A tryptophan on one of the target's helices was the most distinctive residue of the binding site. The target was an RNase III domain-containing protein from Lachnellula, possibly a single domain of it, and the binder was a helical miniprotein of 86 residues. None of the binders was made or assayed, and all structures and effects on binding are predictions.

Target sequence: MMVKSKAVVVPEVEKIMNYRCKNPELCWEALQGKQPGKYPEGNKRLAMLGDKTMAHAQLKKWYVSGLNTEAGSQIVSSLGANWHLTMRGKQLGLDRLINPGPAQKGLVSDFLVADTMEALVGAVEMDGATKEELEEVMERLGVL

Starting binder: HHNRHFTREQYERMKEIIKRILELVKRLYEEYDPEILQRILRLRVELAAIDPIAMKVLNQALNNGETEGKDNDDVAEAVLAEAQAQ

Modelled complex:
């Protein structure tokens, strides 16, 4: 039932990522579960973007390694796997910072934790982070 | 025709790989370490090179929490039995 404010939550997430958002509304959006009003799908649009941002960075690293395409596919699927994203997101404390929305009755599901990991990457990219900043965030989140 | 066959050598190799992945995942849960993550990735690549279906089944078990609190040997056998059935 307790919803933490943007002014409390965004700085905590920025500390986790070691990245300061120029537009803190993007970081706030990344922490939202489905809810009426401004975020009807919660963070899903940012998560959709972030999934591709992650895969792109992961594949560039894989390309340099010289490994075959099956290995590349496995690396991408492994780093984007729900169990991995959920585990890492909980270790980072994201489950305590997420607004799950009213339909969840205060419960932060594992899928929402995993989506939030991707949405934070998407938010950082939309915020205009440099390639190096984005890669450092992804490394800190354990997805690169 | 319903079950795929692994050679004994393939089965034992995949079982060992799965057990190592499960051990490292438990360590990663206790404390994040990027070196442990890289070891897991290499083992997952190796497992998929033998049988991508076994890797898919292992991912499903991890995602569903079916590995928690269980003996890694038993989990590996269950994963391989399911992979053979597909």
């Amino acid at each position: 039932m307790m919803v933490k404010s943007k002014a409390v939550v965004v700085p905590e997430v920025e500390k986790i990522m070691n990245y300061r958002c120029k537009n803190p509304e993007l970081c706030w959006e990344a922490l939202q579960g489905k809810q009426p009003g401004k975020y009807p799908e919660g963070n899903k649009r940012l998560a959709m973007l972030g999934d591709k941002t992650m895969a792109h960075a992961q594949l560039k690293k894989w390309y340099v390694s010289g490994l075959n395409t099956e290995a590349g596919s496995q690396i991408v699927s492994s780093l984007g796997a729900n169990w991995h994203l959920t585990m890492r997101g909980k270790q980072l404390g994201l489950d305590r910072l997420i607004n799950p929305g009213p339909a969840q009755k205060g419960l932060v599901s594992d899928f929402l934790v995993a989506d939030t990991m991707e949405a934070l990457v998407g938010a950082v990219e939309m915020d205009g982070a440099t390639k190096e900043e984005l890669e450092e965030v992804m490394e800190r989140l354990g997805v690169l | 025709h319903h079950n795929r066959h692994f050679t004994r050598e393939q089965y034992e190799r995949m079982k060992e790989i799965i057990k190592r992945i499960l051990e490292l995942v438990k360590r990663l849960y206790e404390e994040y370490d990027p070196e442990i993550l890289q070891r897991i990735l290499r083992l997952r690549v190796e497992l998929a090179a033998i049988d991508p279906i076994a890797m898919k089944v292992l991912n499903q078990a991890l995602n569903n929490g079916e590995t928690e609190g269980k003996d890694n040997d038993d989990v590996a056998e269950a994963v391989l039995a399911e992979a053979q059935a597909q």

Binder residues V25, Y29, L62 and N63 surrounded that tryptophan, W83, while the binder's second helix lay along the target from A71 to H84. Each trial edited the best binder so far, termed the reference, and its edits were kept only if it ranked better.

Trial 1 changed L to I at position 28, L to F at position 37 and V to I at position 45, and ranked worse than the starting design. All three kept their partners, and I45 also reached target I75, but binder Y32 lost target G142. Extra hydrophobic bulk thus brought no benefit in this combination.

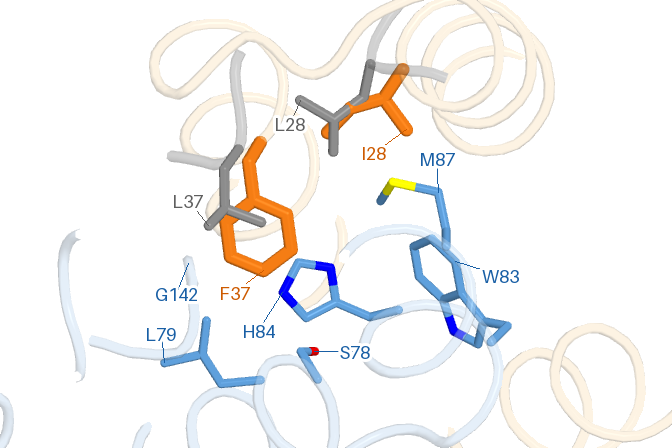
L to F at position 37 and L to I at position 28, with old side chains in gray, new ones in orange, and target residues including L79, H84 and M87 in blue. Here and below, any dashes link polar atoms that lie close in one sampled model; the text counts only contacts that most of the models share.

In trial 2, R to Q at position 39 and L to M at position 62 scored above the starting design, giving a new reference. Position 39 had no lasting contact with the target, while M62, on the third helix, lay against W83 as leucine had. Flexible methionine may fit the indole ring better, but the contacts did not distinguish the two.

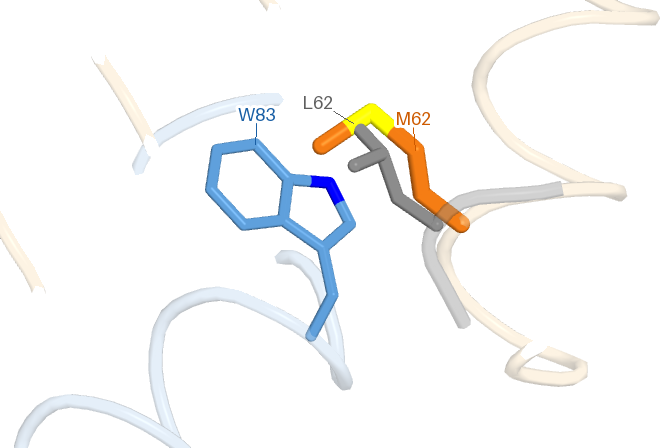
L to M at position 62, beside target W83.

Trial 3 combined Y to A at position 32 with A to R at position 48 and ranked far worse. No reliable binding arrangement emerged. Alanine removed a loop ring that had rested on target R88 and G142, and arginine may have crowded target Q74; either could have been responsible.

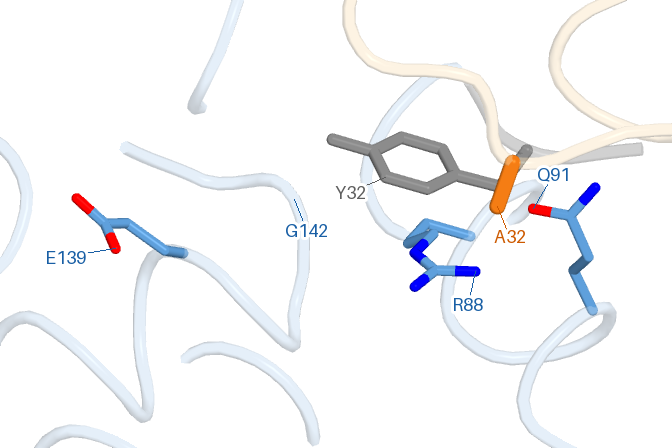
Y to A at position 32, overlaid on the earlier design's pose near target R88 and G142.

For trial 4, M to L at position 62 and N to Q at position 63 left the ranking about the same. Leucine still met target W83, and the longer amide kept the hydrogen bond to its backbone while adding packing against N82 and W83, with no net advantage.

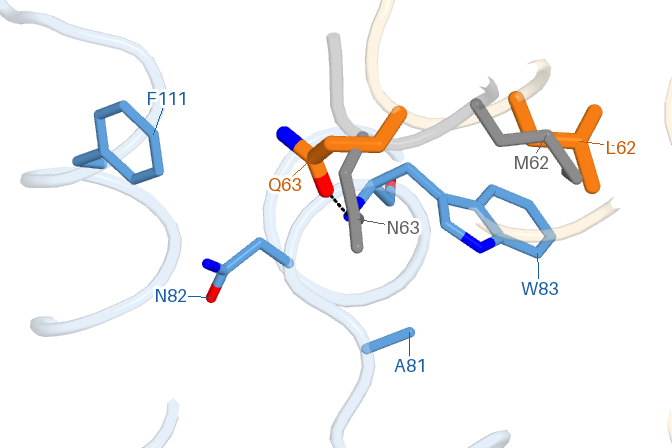
N to Q at position 63 and M to L at position 62, near target N82 and W83.

Trial 5 introduced E to A at position 35, L to Q at position 37 and N to Q at position 59; it ranked better, and all three were carried forward. N59 had only grazed target W83, whereas the longer Q59 hydrogen-bonded to the S77 backbone. Q37 kept target L79 but left H84, and position 35 stayed out of the interface. Binder L41 switched from L79 to I75, and R44 moved its hydrogen bond from S78 to Q74. No single edit could be credited.

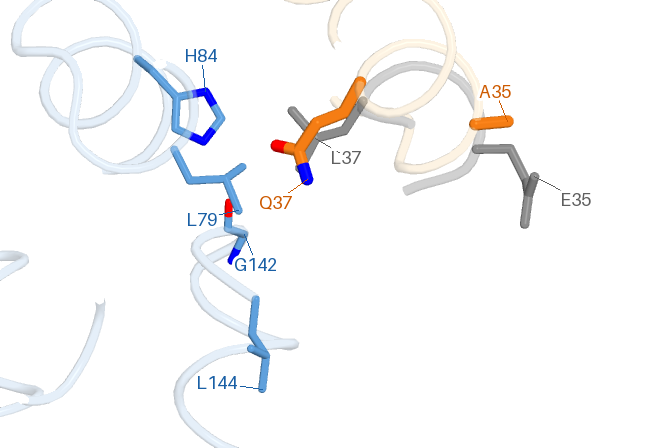
L to Q at position 37 and E to A at position 35, with target L79, H84 and G142.

With L to K at position 41 and A to H at position 48, trial 6 scored far below the reference. The complex could not be modelled with confidence. Lysine probably placed a charge where leucine had covered hydrophobic target I75, and histidine may have been too large beside target E70 and Q74.

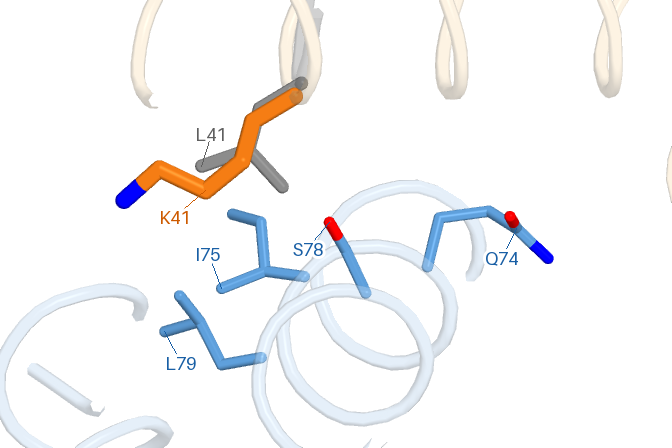
L to K at position 41, with target I75 and L79.

Trial 7, Q to L at position 37 with A to V at position 54, ranked worse. Leucine regained target H84, binder L41 and R44 resumed their original contacts, and V45 lost target Q74. Since position 54 had no stable target contact, the result suggested a preference for glutamine at 37, although valine could have disturbed the binder's own fold.

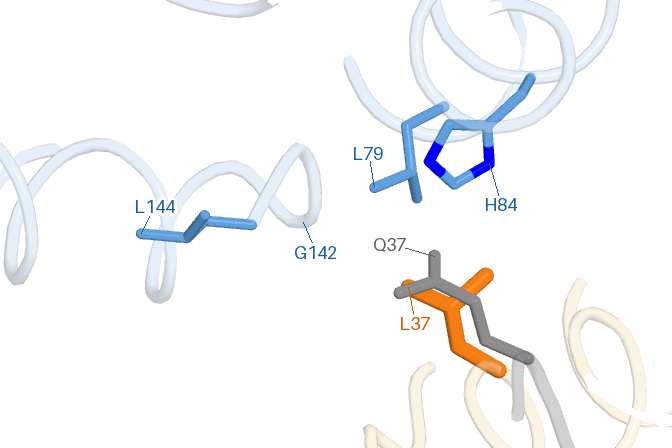
Q to L at position 37, near target L79 and H84.

Trial 8 changed Q to K at position 59 and M to V at position 62, and ranked far worse. Lysine gave up the hydrogen bond to the target's S77 backbone. The shorter, branched valine still touched W83, but neighbouring binder N63 lost a bond to the N82 backbone, suggesting a less well seated third helix.

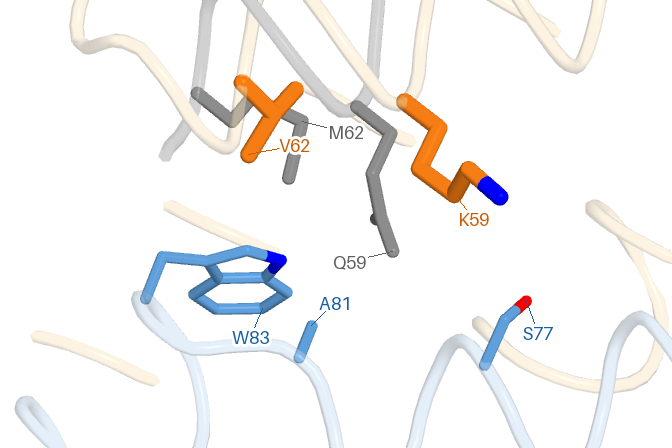
Q to K at position 59 and M to V at position 62, with target S77, A81 and W83.

In trial 9, V to I at position 25, V to L at position 45 and M to Y at position 62 scored far below the reference. Each larger side chain kept its partners, yet binder Q59 and N63 lost their hydrogen bonds to the target backbone at S77, N82 and W83. The added bulk may have held the third helix out of reach.

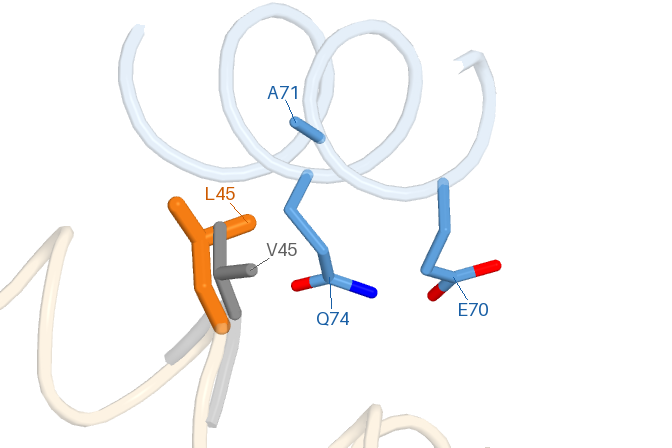
V to L at position 45, beside target A71 and Q74.

Trial 10 paired R to D at position 44 with Q to E at position 60, ranked far better and became the reference. Arginine had hydrogen-bonded to target Q74; the short aspartate bonded instead to S78, whose hydroxyl is a natural partner for a carboxylate. Binder Q37 gained a bond to the G142 backbone, L41 returned to L79 and V45 reached I75, although Q59 lost its backbone bond. D44 seemed the likelier cause, as position 60 made no steady contact, but both edits made the binder more negative and neither was tried alone.

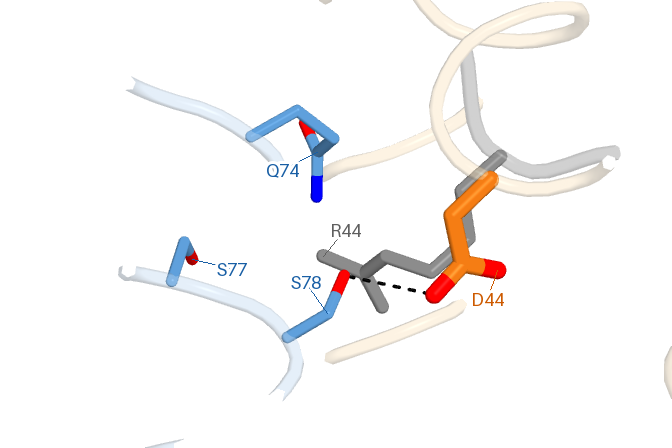
R to D at position 44, with target Q74, S77 and S78.

Trial 11, Y to W at position 32 with Q to L at position 59, scored about level with the reference. The larger ring added target H84 and M87, while leucine replaced glutamine's remaining hydrogen bond to S77 with packing. The edits were either tolerated or offset each other.

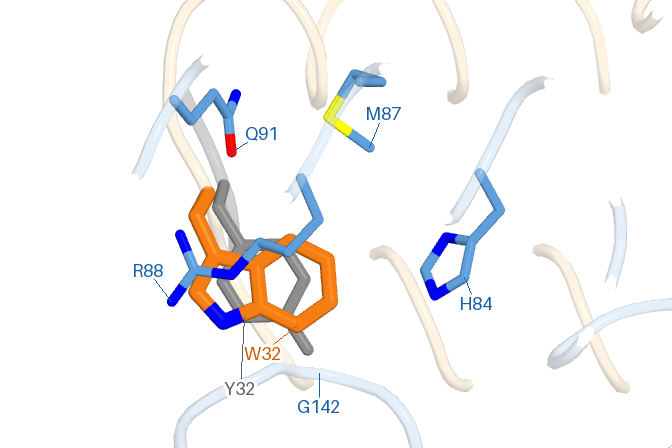
Y to W at position 32, among target H84, M87, R88 and G142.

Changing Q to G at position 37, L to M at position 41 and Q to M at position 59 made trial 12 rank worse. Glycine forfeited contact with target L79 and hydrogen bonds to H84 and G142, and may also have loosened the helix. M41 spanned target I75 and L79, while M59 kept A81 without bonding to S77.

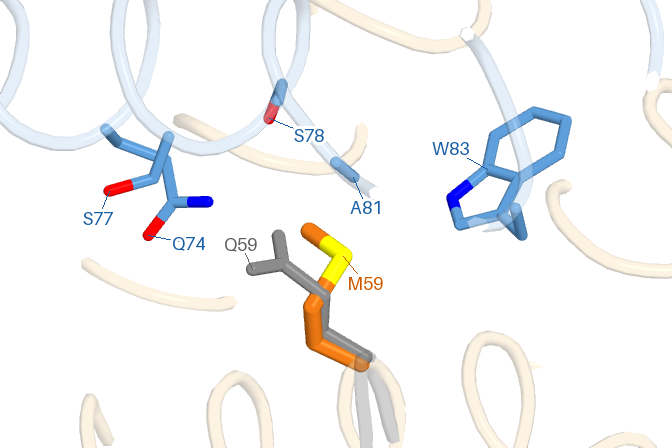
Q to M at position 59, near target S77 and A81.

Trial 13 comprised E to D at position 31, Q to R at position 59 and N to R at position 63, and ranked far worse. Position 31 remained marginal to the interface. Both arginines merely brushed the target, losing the amides' hydrogen bonds to S77, N82 and W83, probably because the long, charged side chains fitted poorly.

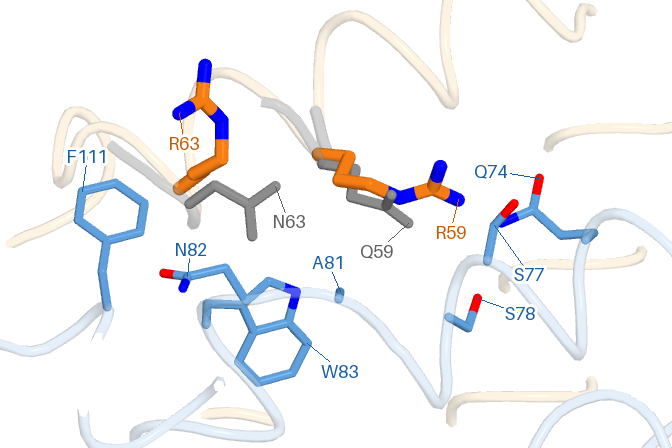
Q to R at position 59 and N to R at position 63, with target S77, N82, W83 and F111.

In trial 14, Y to W at position 32 and Q to I at position 59 made little difference to the ranking. Tryptophan added target M87, isoleucine made only glancing contacts, and binder Q37 lost its bond to G142. The hydrogen bond from position 59 again appeared dispensable, at least alongside W32.

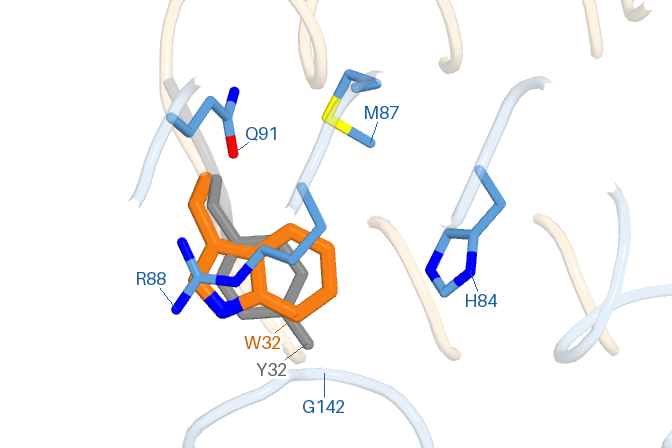
Y to W at position 32, beside target M87, R88 and G142.

Trial 15 changed M to W at position 55 and N to Y at position 63, and scored below the reference. W55 extended from target Q74 to S77 and S78, and Y63 reached D110 and bonded to the F111 backbone. These gains apparently did not repay the loss of asparagine's bonds to N82 and W83 and of binder Q59's contacts.

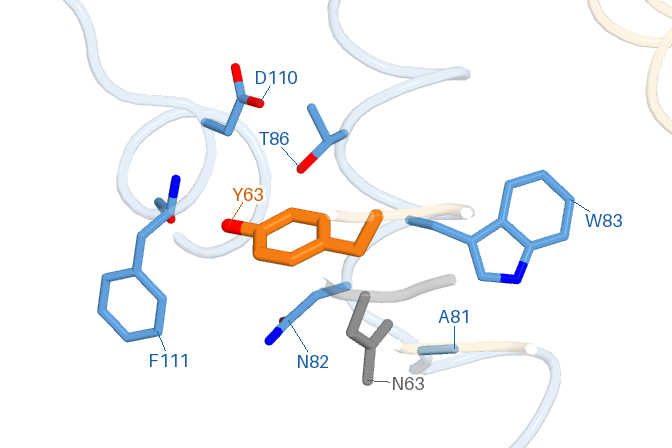
N to Y at position 63, with target N82, W83, D110 and F111.

Trial 16, L to T at position 28 with Y to Q at position 32, ranked worse. Threonine kept target M87 and added a hydrogen bond to R88, but position 32 lost G142 and binder Y29 left W83. This patch seemed to favor nonpolar and aromatic cover over another polar bond.

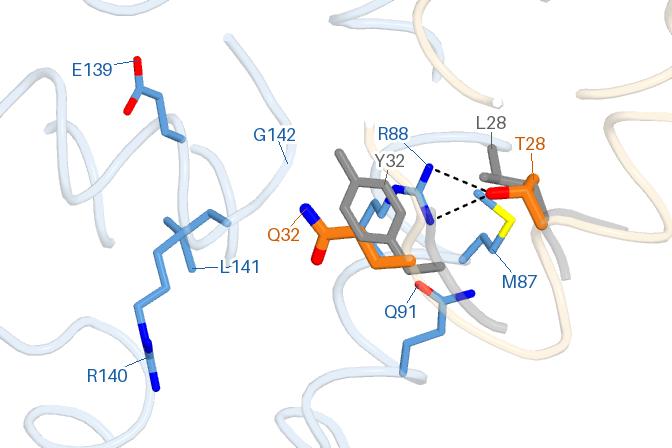
Y to Q at position 32 and L to T at position 28, near target M87, R88 and G142.

Trial 17 combined Y to F at position 29, Y to L at position 32 and M to K at position 62, and scored far below the reference. The binder shifted on the target: F29 kept M87 but lost W83 and Q91, and L32 exchanged G142 for Q91. K62 still met W83, though with a charge in place of nonpolar methionine. The contributions could not be separated.

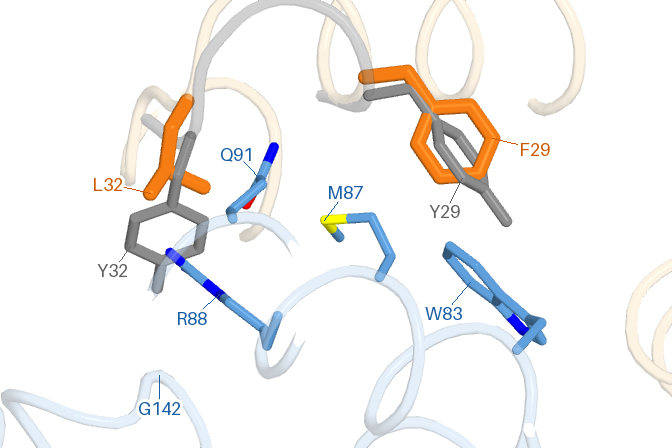
Y to F at position 29 and Y to L at position 32, with target W83, M87, R88 and Q91.

The best design was that of trial 10, which ranked far better than the start and had a confidently predicted interface. It carried the new residues A35, Q37, Q39, D44, Q59, E60 and M62.

Final binder: HHNRHFTREQYERMKEIIKRILELVKRLYEEYDPAIQQQILRLDVELAAIDPIAMKVLQEAMNNGETEGKDNDDVAEAVLAEAQAQ

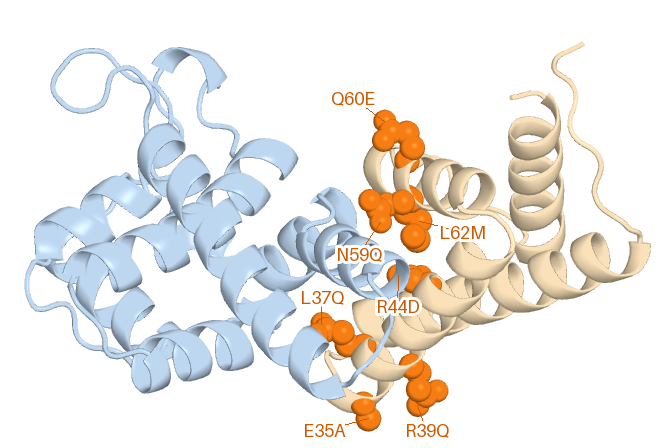
The final complex, with the target in pale blue, the binder in pale orange and side chains that differ from the start as orange spheres.

The predictions favored a binder that enclosed target W83 with V25, Y29 and M62, and covered M87 and R88 with L28 and an aromatic residue at 32. On the second helix they favored nonpolar L41 and V45 against target L79 and I75, a small residue at 48, and hydrogen bonds from Q37 to H84 and G142 and from D44 to S78. An amide at 63 suited the target backbone around W83, while position 59 accepted glutamine or, alongside W32, leucine or isoleucine. Although always tried with other edits, the features to avoid were positive charge at 41, 48, 59, 62 or 63, loss of the ring at 32, glycine at 37 and bulky rings at 62 or 63. Additional contacts did not reliably improve predicted binding, particularly when hydrogen bonds to the target backbone at N82 and W83 were lost.